The target is a UPF0225 protein from Paraferrimonas.

Target sequence: MSSACYCNSQLAYQDCCQPKHRDPATADTPEALMRSRFSAFCRRDSEYLIATHKHLQVPSAEELQQVFEHTQWLGLEIVSSAQDSDSTGWVEFKAWFKDSDSGKVDAIWEVSQFVRHNQQWYYTQGQQRKVNLPSRNEPCVCFSGKKFKKCCGA

Starting minibinder: QSLVEEIEEAIISLSPEDVPVAARELQNLHPKEARKVVKKYTKSLPPDPELREKFRIFIKFYLIRP

Co-folded model of the target and the binder:
Amino acid sequence: MSSACYCNSQLAYQDCCQPKHRDPATADTPEALMRSRFSAFCRRDSEYLIATHKHLQVPSAEELQQVFEHTQWLGLEIVSSAQDSDSTGWVEFKAWFKDSDSGKVDAIWEVSQFVRHNQQWYYTQGQQRKVNLPSRNEPCVCFSGKKFKKCCGA
Amino acid sequence: QSLVEEIEEAIISLSPEDVPVAARELQNLHPKEARKVVKKYTKSLPPDPELREKFRIFIKFYLIRP
């Protein structure tokens, strides 16, 4: 089945993030790279995440496995993004998940910084923000079209 | 005591529900020391179930960086 991309772009994976997973240089913008990194979290692709993270604090594959094992991804929300120069940019996003052990819904809300080096974008670092759960009657964060309380919030 | 130890003590002192807020704050303020805590506890989570849960949550919020 041709499945929608994990990043909620409304494109099929093969037409959205898969080309980036084959070659990260095909991500032309900070947003395209960030979407592909979220999809890599969903696919448990530690090698892609390590290869697209630059400078300090690059995780090991072992560290990422602990995240993959305890996280059910719900959806990605892009709040805003910009490219500040040919080689710098940022993305503000919310990455929604359910903790597999506790069942609690939460998100990473971050303004992430990206740099371009040798024609390829890389994540460098970001500043996280406090997250509030969606209201019960808001559309679900997974883009199912259902209310939160009748979908991921059930 | 070191900043690493202070971060550890903060995590130990919190309820699991409060760890996500603290994790966000600590990694913004002290990213290098938070990294050291992540490396330490990824190798071996505490055997105590509540401590294990708190450090697992701290590690998750540090590592999820799309």

All structures and binding changes here are computed, and none has been confirmed by measurement.

The first mutant is Arg56Leu, in the binder's fourth helix, where the arginine forms salt bridges with target Asp99 and Asp101. Compared with the parent sequence, the best design so far, it shows a predicted loss of affinity. Leucine rests against target His70 but cannot pair with the aspartates, which probably explains the loss.

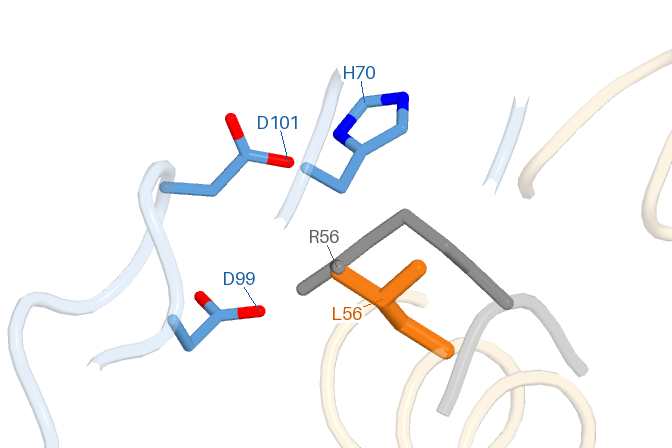
Arg56Leu near His70, Asp99 and Asp101, with the old side chain gray, the new one orange and target residues blue. In every panel, a dashed line is a polar contact in that particular model; only those that persist from model to model count as bonds in the text.

Pro66Leu changes the binder's last residue, which lies against target Phe38, Phe41 and Phe93. The model reports improved binding. Leucine keeps those contacts and adds target Met34 and Arg37, apparently filling this aromatic pocket more fully. The swap is carried forward.

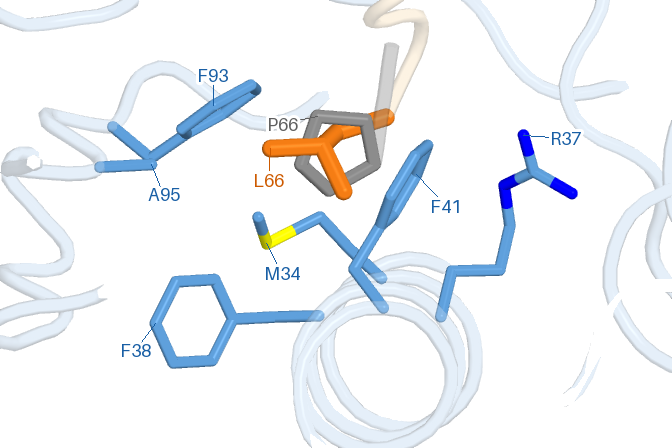
Pro66Leu with target Met34, Arg37, Phe38, Phe41 and Phe93.

Val21Gln + Phe61Tyr + Arg65Val + Leu66Trp alters that pocket residue along with Val21, which meets target Gln128 to Lys130; Phe61, which meets target Phe97 and Ile108; and Arg65, which meets target His53 and Tyr123. As a result, predicted affinity falls sharply. Tryptophan reaches more of the pocket, but Tyr61 leaves Phe97, Gln21 trades packing for a hydrogen bond, and Val65 loses a bond to the target's Gln57 backbone. No single swap can be blamed.

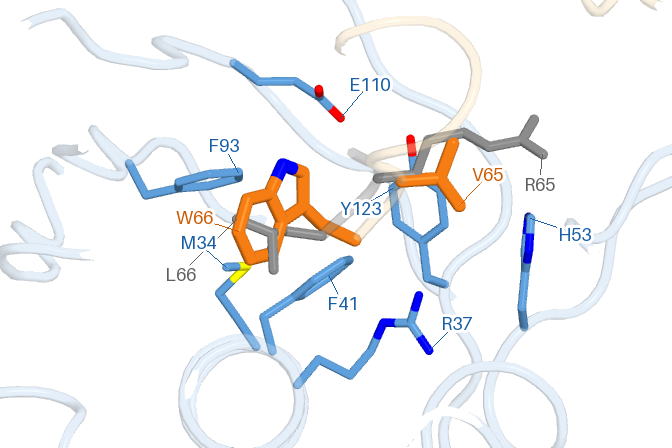
Leu66Trp and Arg65Val with target Met34, Arg37, Phe41, His53, Phe93 and Tyr123.

Arg56Glu reverses the charge facing target Asp99 and Asp101. The calculation suggests much poorer binding. Glutamate finds no lasting contact and is probably repelled by the aspartates, which would explain why it fares worse than neutral leucine.

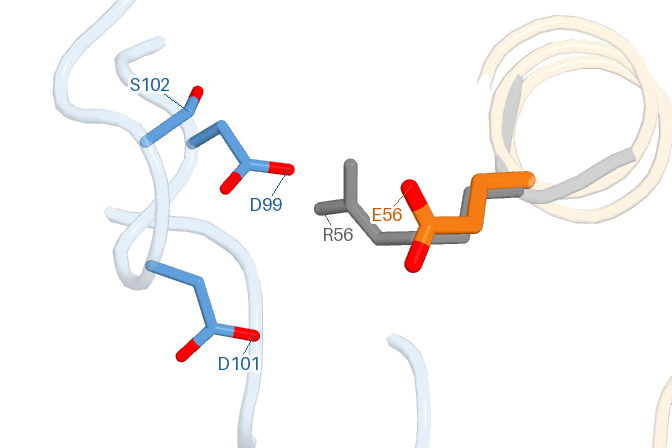
Arg56Glu near target Asp99, Asp101 and Ser102.

Gln27Gly removes a side chain in the binder's second helix that has no consistent contact with the target. Against the parent sequence, this mutant shows a predicted gain in affinity. Glycine makes no contact either, and a few interactions disappear elsewhere, including the bridge from binder Arg56 to target Asp99. The contacts do not explain the gain, but Gly27 joins the parent sequence.

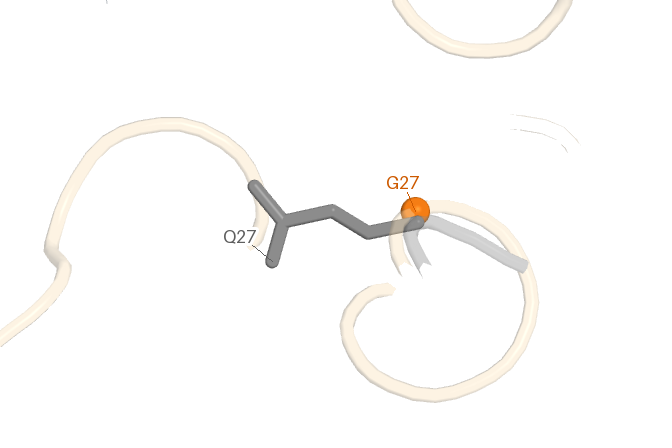
Gln27Gly, with no target residue close enough to draw.

Glu53Gln + Arg56His + Lys60Ile + Arg65Lys replaces binder residues that form salt bridges with target Lys104, Asp101 and Asp99, respectively, plus the arginine lying against target His53 and Tyr123. Modelled binding is essentially unaltered. Gln53 loses contact, His56 hydrogen-bonds to Asp99, Ile60 lies against target His70 and Phe97, and Lys65 keeps the arginine's contacts. New packing and hydrogen bonding may offset the lost bridges. The parent sequence stays.

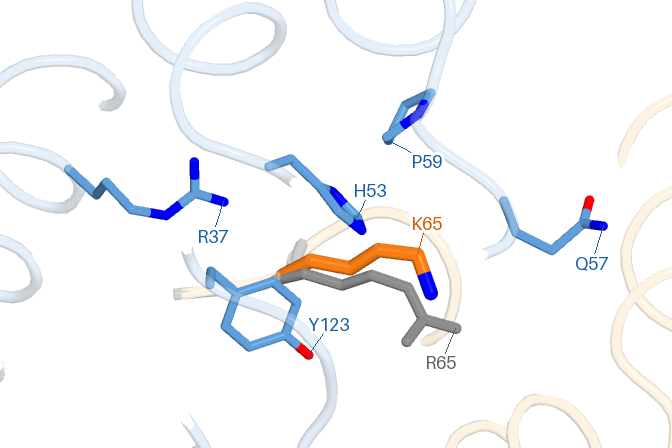
Arg65Lys with target Arg37, His53, Pro59 and Tyr123.

In Pro20Asp + Asn28Gln + Lys60Glu + Phe61Asn, the original proline grazes target Gln128 and the asparagine bonds to the target's Gly126 backbone. The lysine and phenylalanine both lie on target Phe97, with the lysine also pairing with Asp99. With these swaps, computed affinity drops steeply, and no reliable complex emerges. An acid near Asp99 and the loss of an aromatic ring are plausible causes, though neither is tested alone.

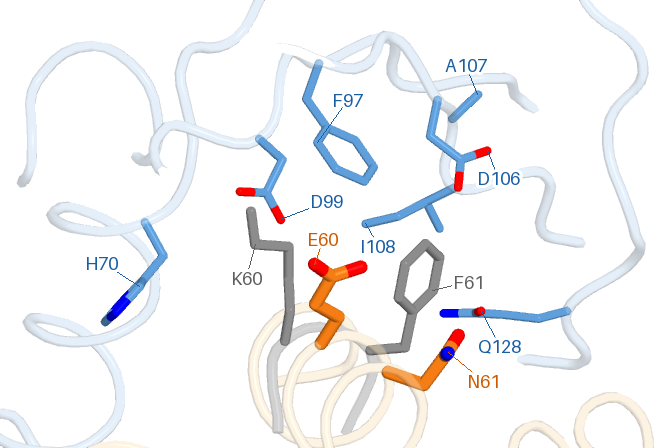
Lys60Glu and Phe61Asn with target His70, Phe97, Asp99 and Ile108.

Arg56Lys swaps the arginine, now paired with target Asp101, for another basic residue. Scoring suggests about the same binding. Lysine preserves the salt bridge, so the charge seems to matter more than arginine's particular shape. Arg56 is retained.

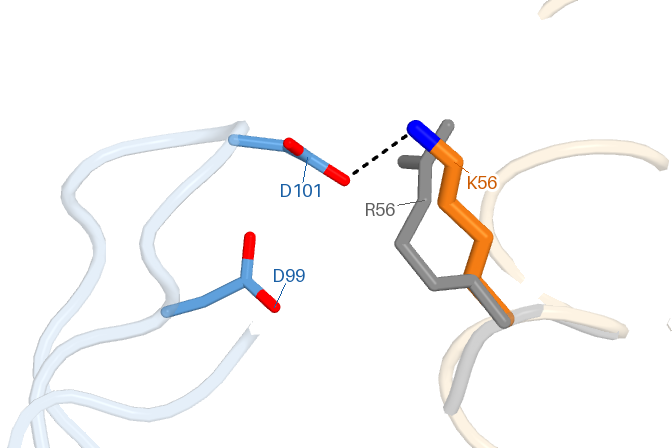
Arg56Lys beside target Asp99 and Asp101.

Glu17Asp shortens an acid in the binder's second helix that bridges to target Lys130. Relative to the parent sequence, the mutant shows no real change in predicted affinity. Aspartate only brushes the lysine, so this bridge appears dispensable, perhaps because binder Asp18 also pairs with Lys130. The swap is not kept.

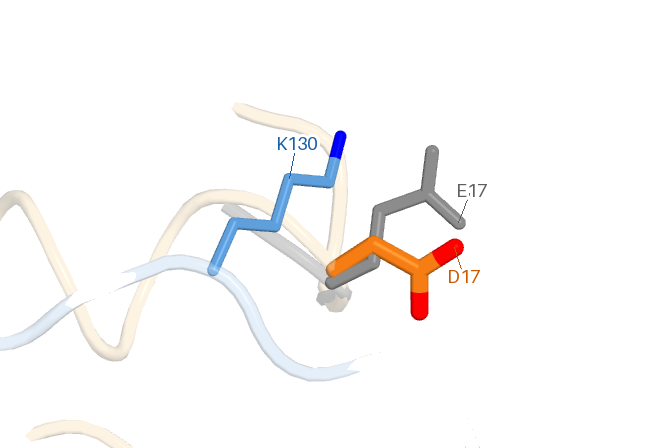
Glu17Asp beside target Lys130.

Leu66Met changes the terminal residue seated among target Met34, Arg37, Phe38, Phe41 and Phe93. The model returns roughly equal binding. Methionine extends to target Trp73 and Ala95, and its backbone bonds to Arg37. The pocket seems to accept either flexible hydrophobic side chain, with no reward for the extra reach, and leucine stays.

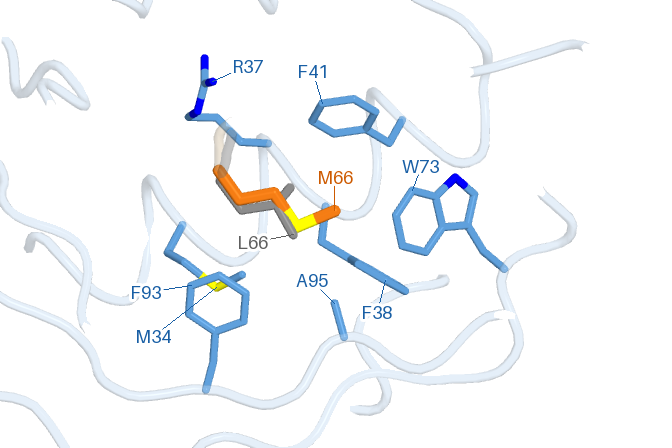
Leu66Met with target Met34, Phe38, Phe41, Trp73, Phe93 and Ala95.

Asp18Tyr replaces the other second-helix acid paired with target Lys130. As a result, expected affinity decreases greatly. Tyrosine makes no stable contact, and binder Val21 also loses touch with Lys130. Asp18 may hold this edge of the interface in place, although the tyrosine's bulk could contribute as much as the missing charge.

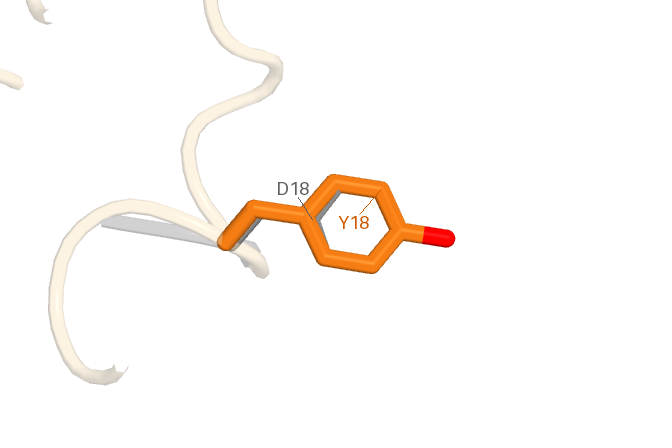
Asp18Tyr, with the old binder laid onto the new pose and no target residue close enough to draw.

Arg24Gln alters a second-helix residue that bridges to target Glu110 and lies along the target strand from Gly126 to Gln128. The calculation suggests little change in binding. Glutamine hydrogen-bonds to Glu110 and the Gln128 backbone while still lying on the strand, so a charge looks unnecessary here. The parent sequence is unchanged.

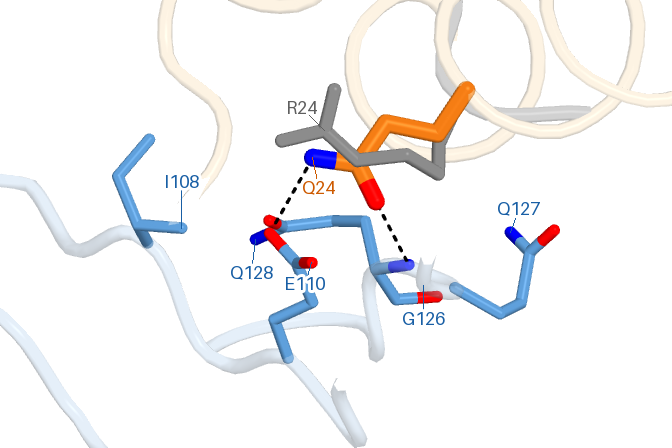
Arg24Gln with target Glu110, Gly126, Gln127 and Gln128.

Leu63Phe enlarges a fourth-helix residue nestled against target Pro59, Glu63 and Val67. In comparison to the parent sequence, it shows a large predicted loss of affinity. Phenylalanine meets the same residues, but binder Arg35, Thr42 and Arg65 lose contacts with target Gln57, Gln66 and His53, respectively. The ring may be too bulky for this spot and shift its neighbors.

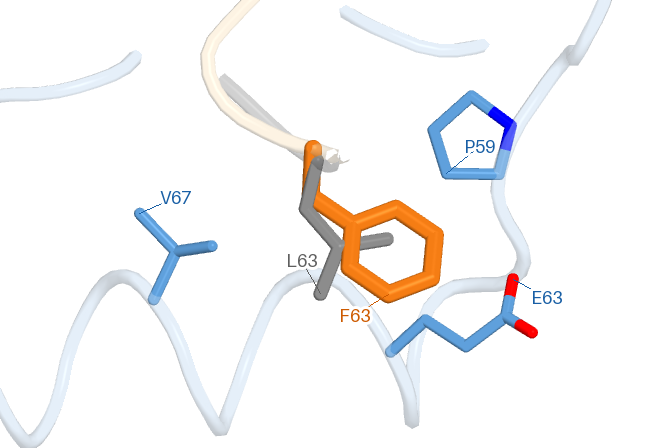
Leu63Phe against target Pro59, Glu63 and Val67.

Pro16Leu + Arg24Leu + Arg35His + Lys60Leu replaces a proline with no regular target contact and basic residues that bridge to target Glu110, Glu63 and Asp99, respectively. Modelled binding improves. Leu16 remains off the interface, Leu24 lies on target Glu110, Gln127 and Gln128, and His35, in the third helix, hydrogen-bonds to target Gln57 and Glu63. Leu60 settles against target Val67, Thr71 and Phe97, while binder Arg56 regains Asp99. Better nonpolar packing may outweigh the lost bridges, but the credit cannot be divided. All four swaps are carried forward.

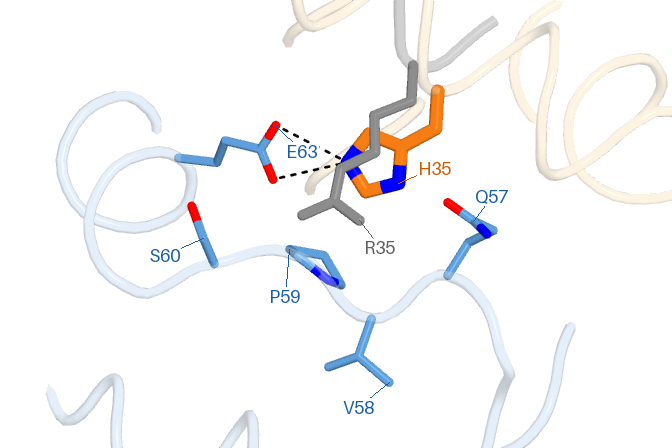
Arg35His with target Gln57, Val58, Pro59 and Glu63.

Val21Leu + Asn28Met + Arg56His + Arg65Tyr changes the binder's contacts with target Gln128 and Arg129, Gln125 and Gly126, Asp99 and Asp101, and His53 and Tyr123, respectively. Predicted affinity falls steeply, and the model cannot place the binder with confidence. His56 was tolerated in an earlier combination, which casts some suspicion on the other swaps, but the cause is unresolved.

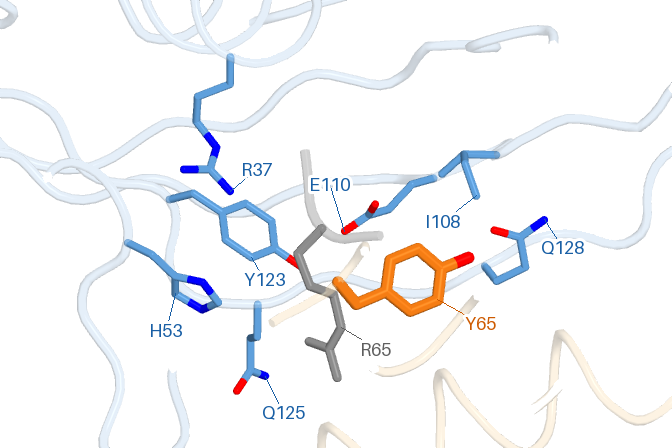
Arg65Tyr near target Arg37, His53 and Tyr123, with the mutant laid onto the earlier design's pose.

Leu60Trp + Phe61Val + Leu63Lys + Leu66Ile reworks the binder's hydrophobic end, where Leu60 and Phe61 cover target Phe97, Leu63 meets target Pro59 and Val67, and Leu66 occupies the aromatic pocket. Scoring suggests far poorer binding, with no dependable bound structure. Changing size, branching and charge together probably spoils the fit, though the individual effects are unknown.

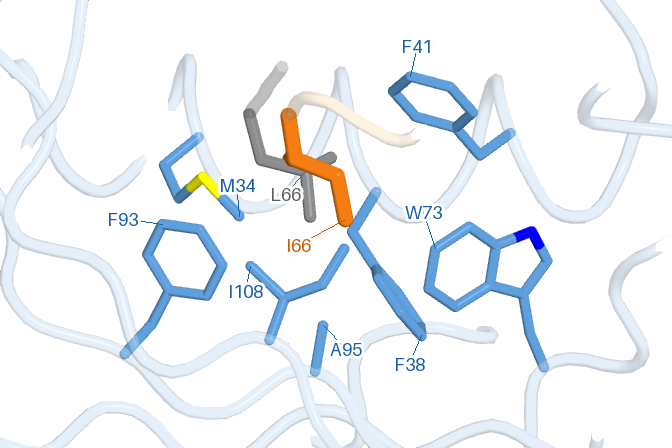
Leu66Ile with target Met34, Phe38, Phe41, Trp73 and Phe93.

The best design is Pro16Leu + Arg24Leu + Gln27Gly + Arg35His + Lys60Leu + Pro66Leu. It is predicted to bind far better than the starting minibinder, with a confidently modelled interface.

Final sequence: QSLVEEIEEAIISLSLEDVPVAALELGNLHPKEAHKVVKKYTKSLPPDPELREKFRIFILFYLIRL

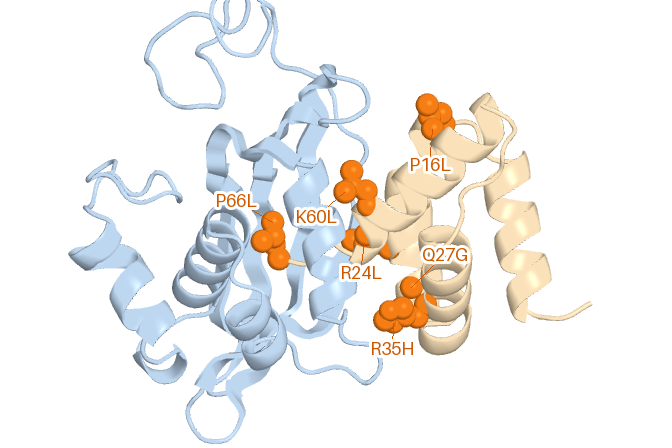
The final complex, with the target pale blue, the binder pale orange and side chains that differ from the start as orange spheres.

The predictions favor a hydrophobic binder end fitted to the target's nonpolar surface. Binder position 66 does well with leucine or methionine among target Phe38, Phe41 and Phe93, and position 63 prefers leucine to phenylalanine against target Pro59 and Val67. The best design also has Leu60, Phe61 and Ile64 covering target Val67, Trp73, Phe97 and Ile108. Every mutant that replaces Phe61 fares much worse, though always alongside other swaps.

Around that core, the predictions favor arginine or lysine at binder position 56, facing target Asp99 and Asp101, and aspartate at 18, facing target Lys130. Binder positions 24, 35 and 60 can do without their salt bridges when the replacements pack or hydrogen-bond, and Gly27 is favored for reasons that remain unclear. Binder Val21, Asn28 and Arg65 contact the target in the best design, but none is tested alone. The swaps most clearly disfavored are an acid or leucine at 56, tyrosine at 18 and phenylalanine at 63.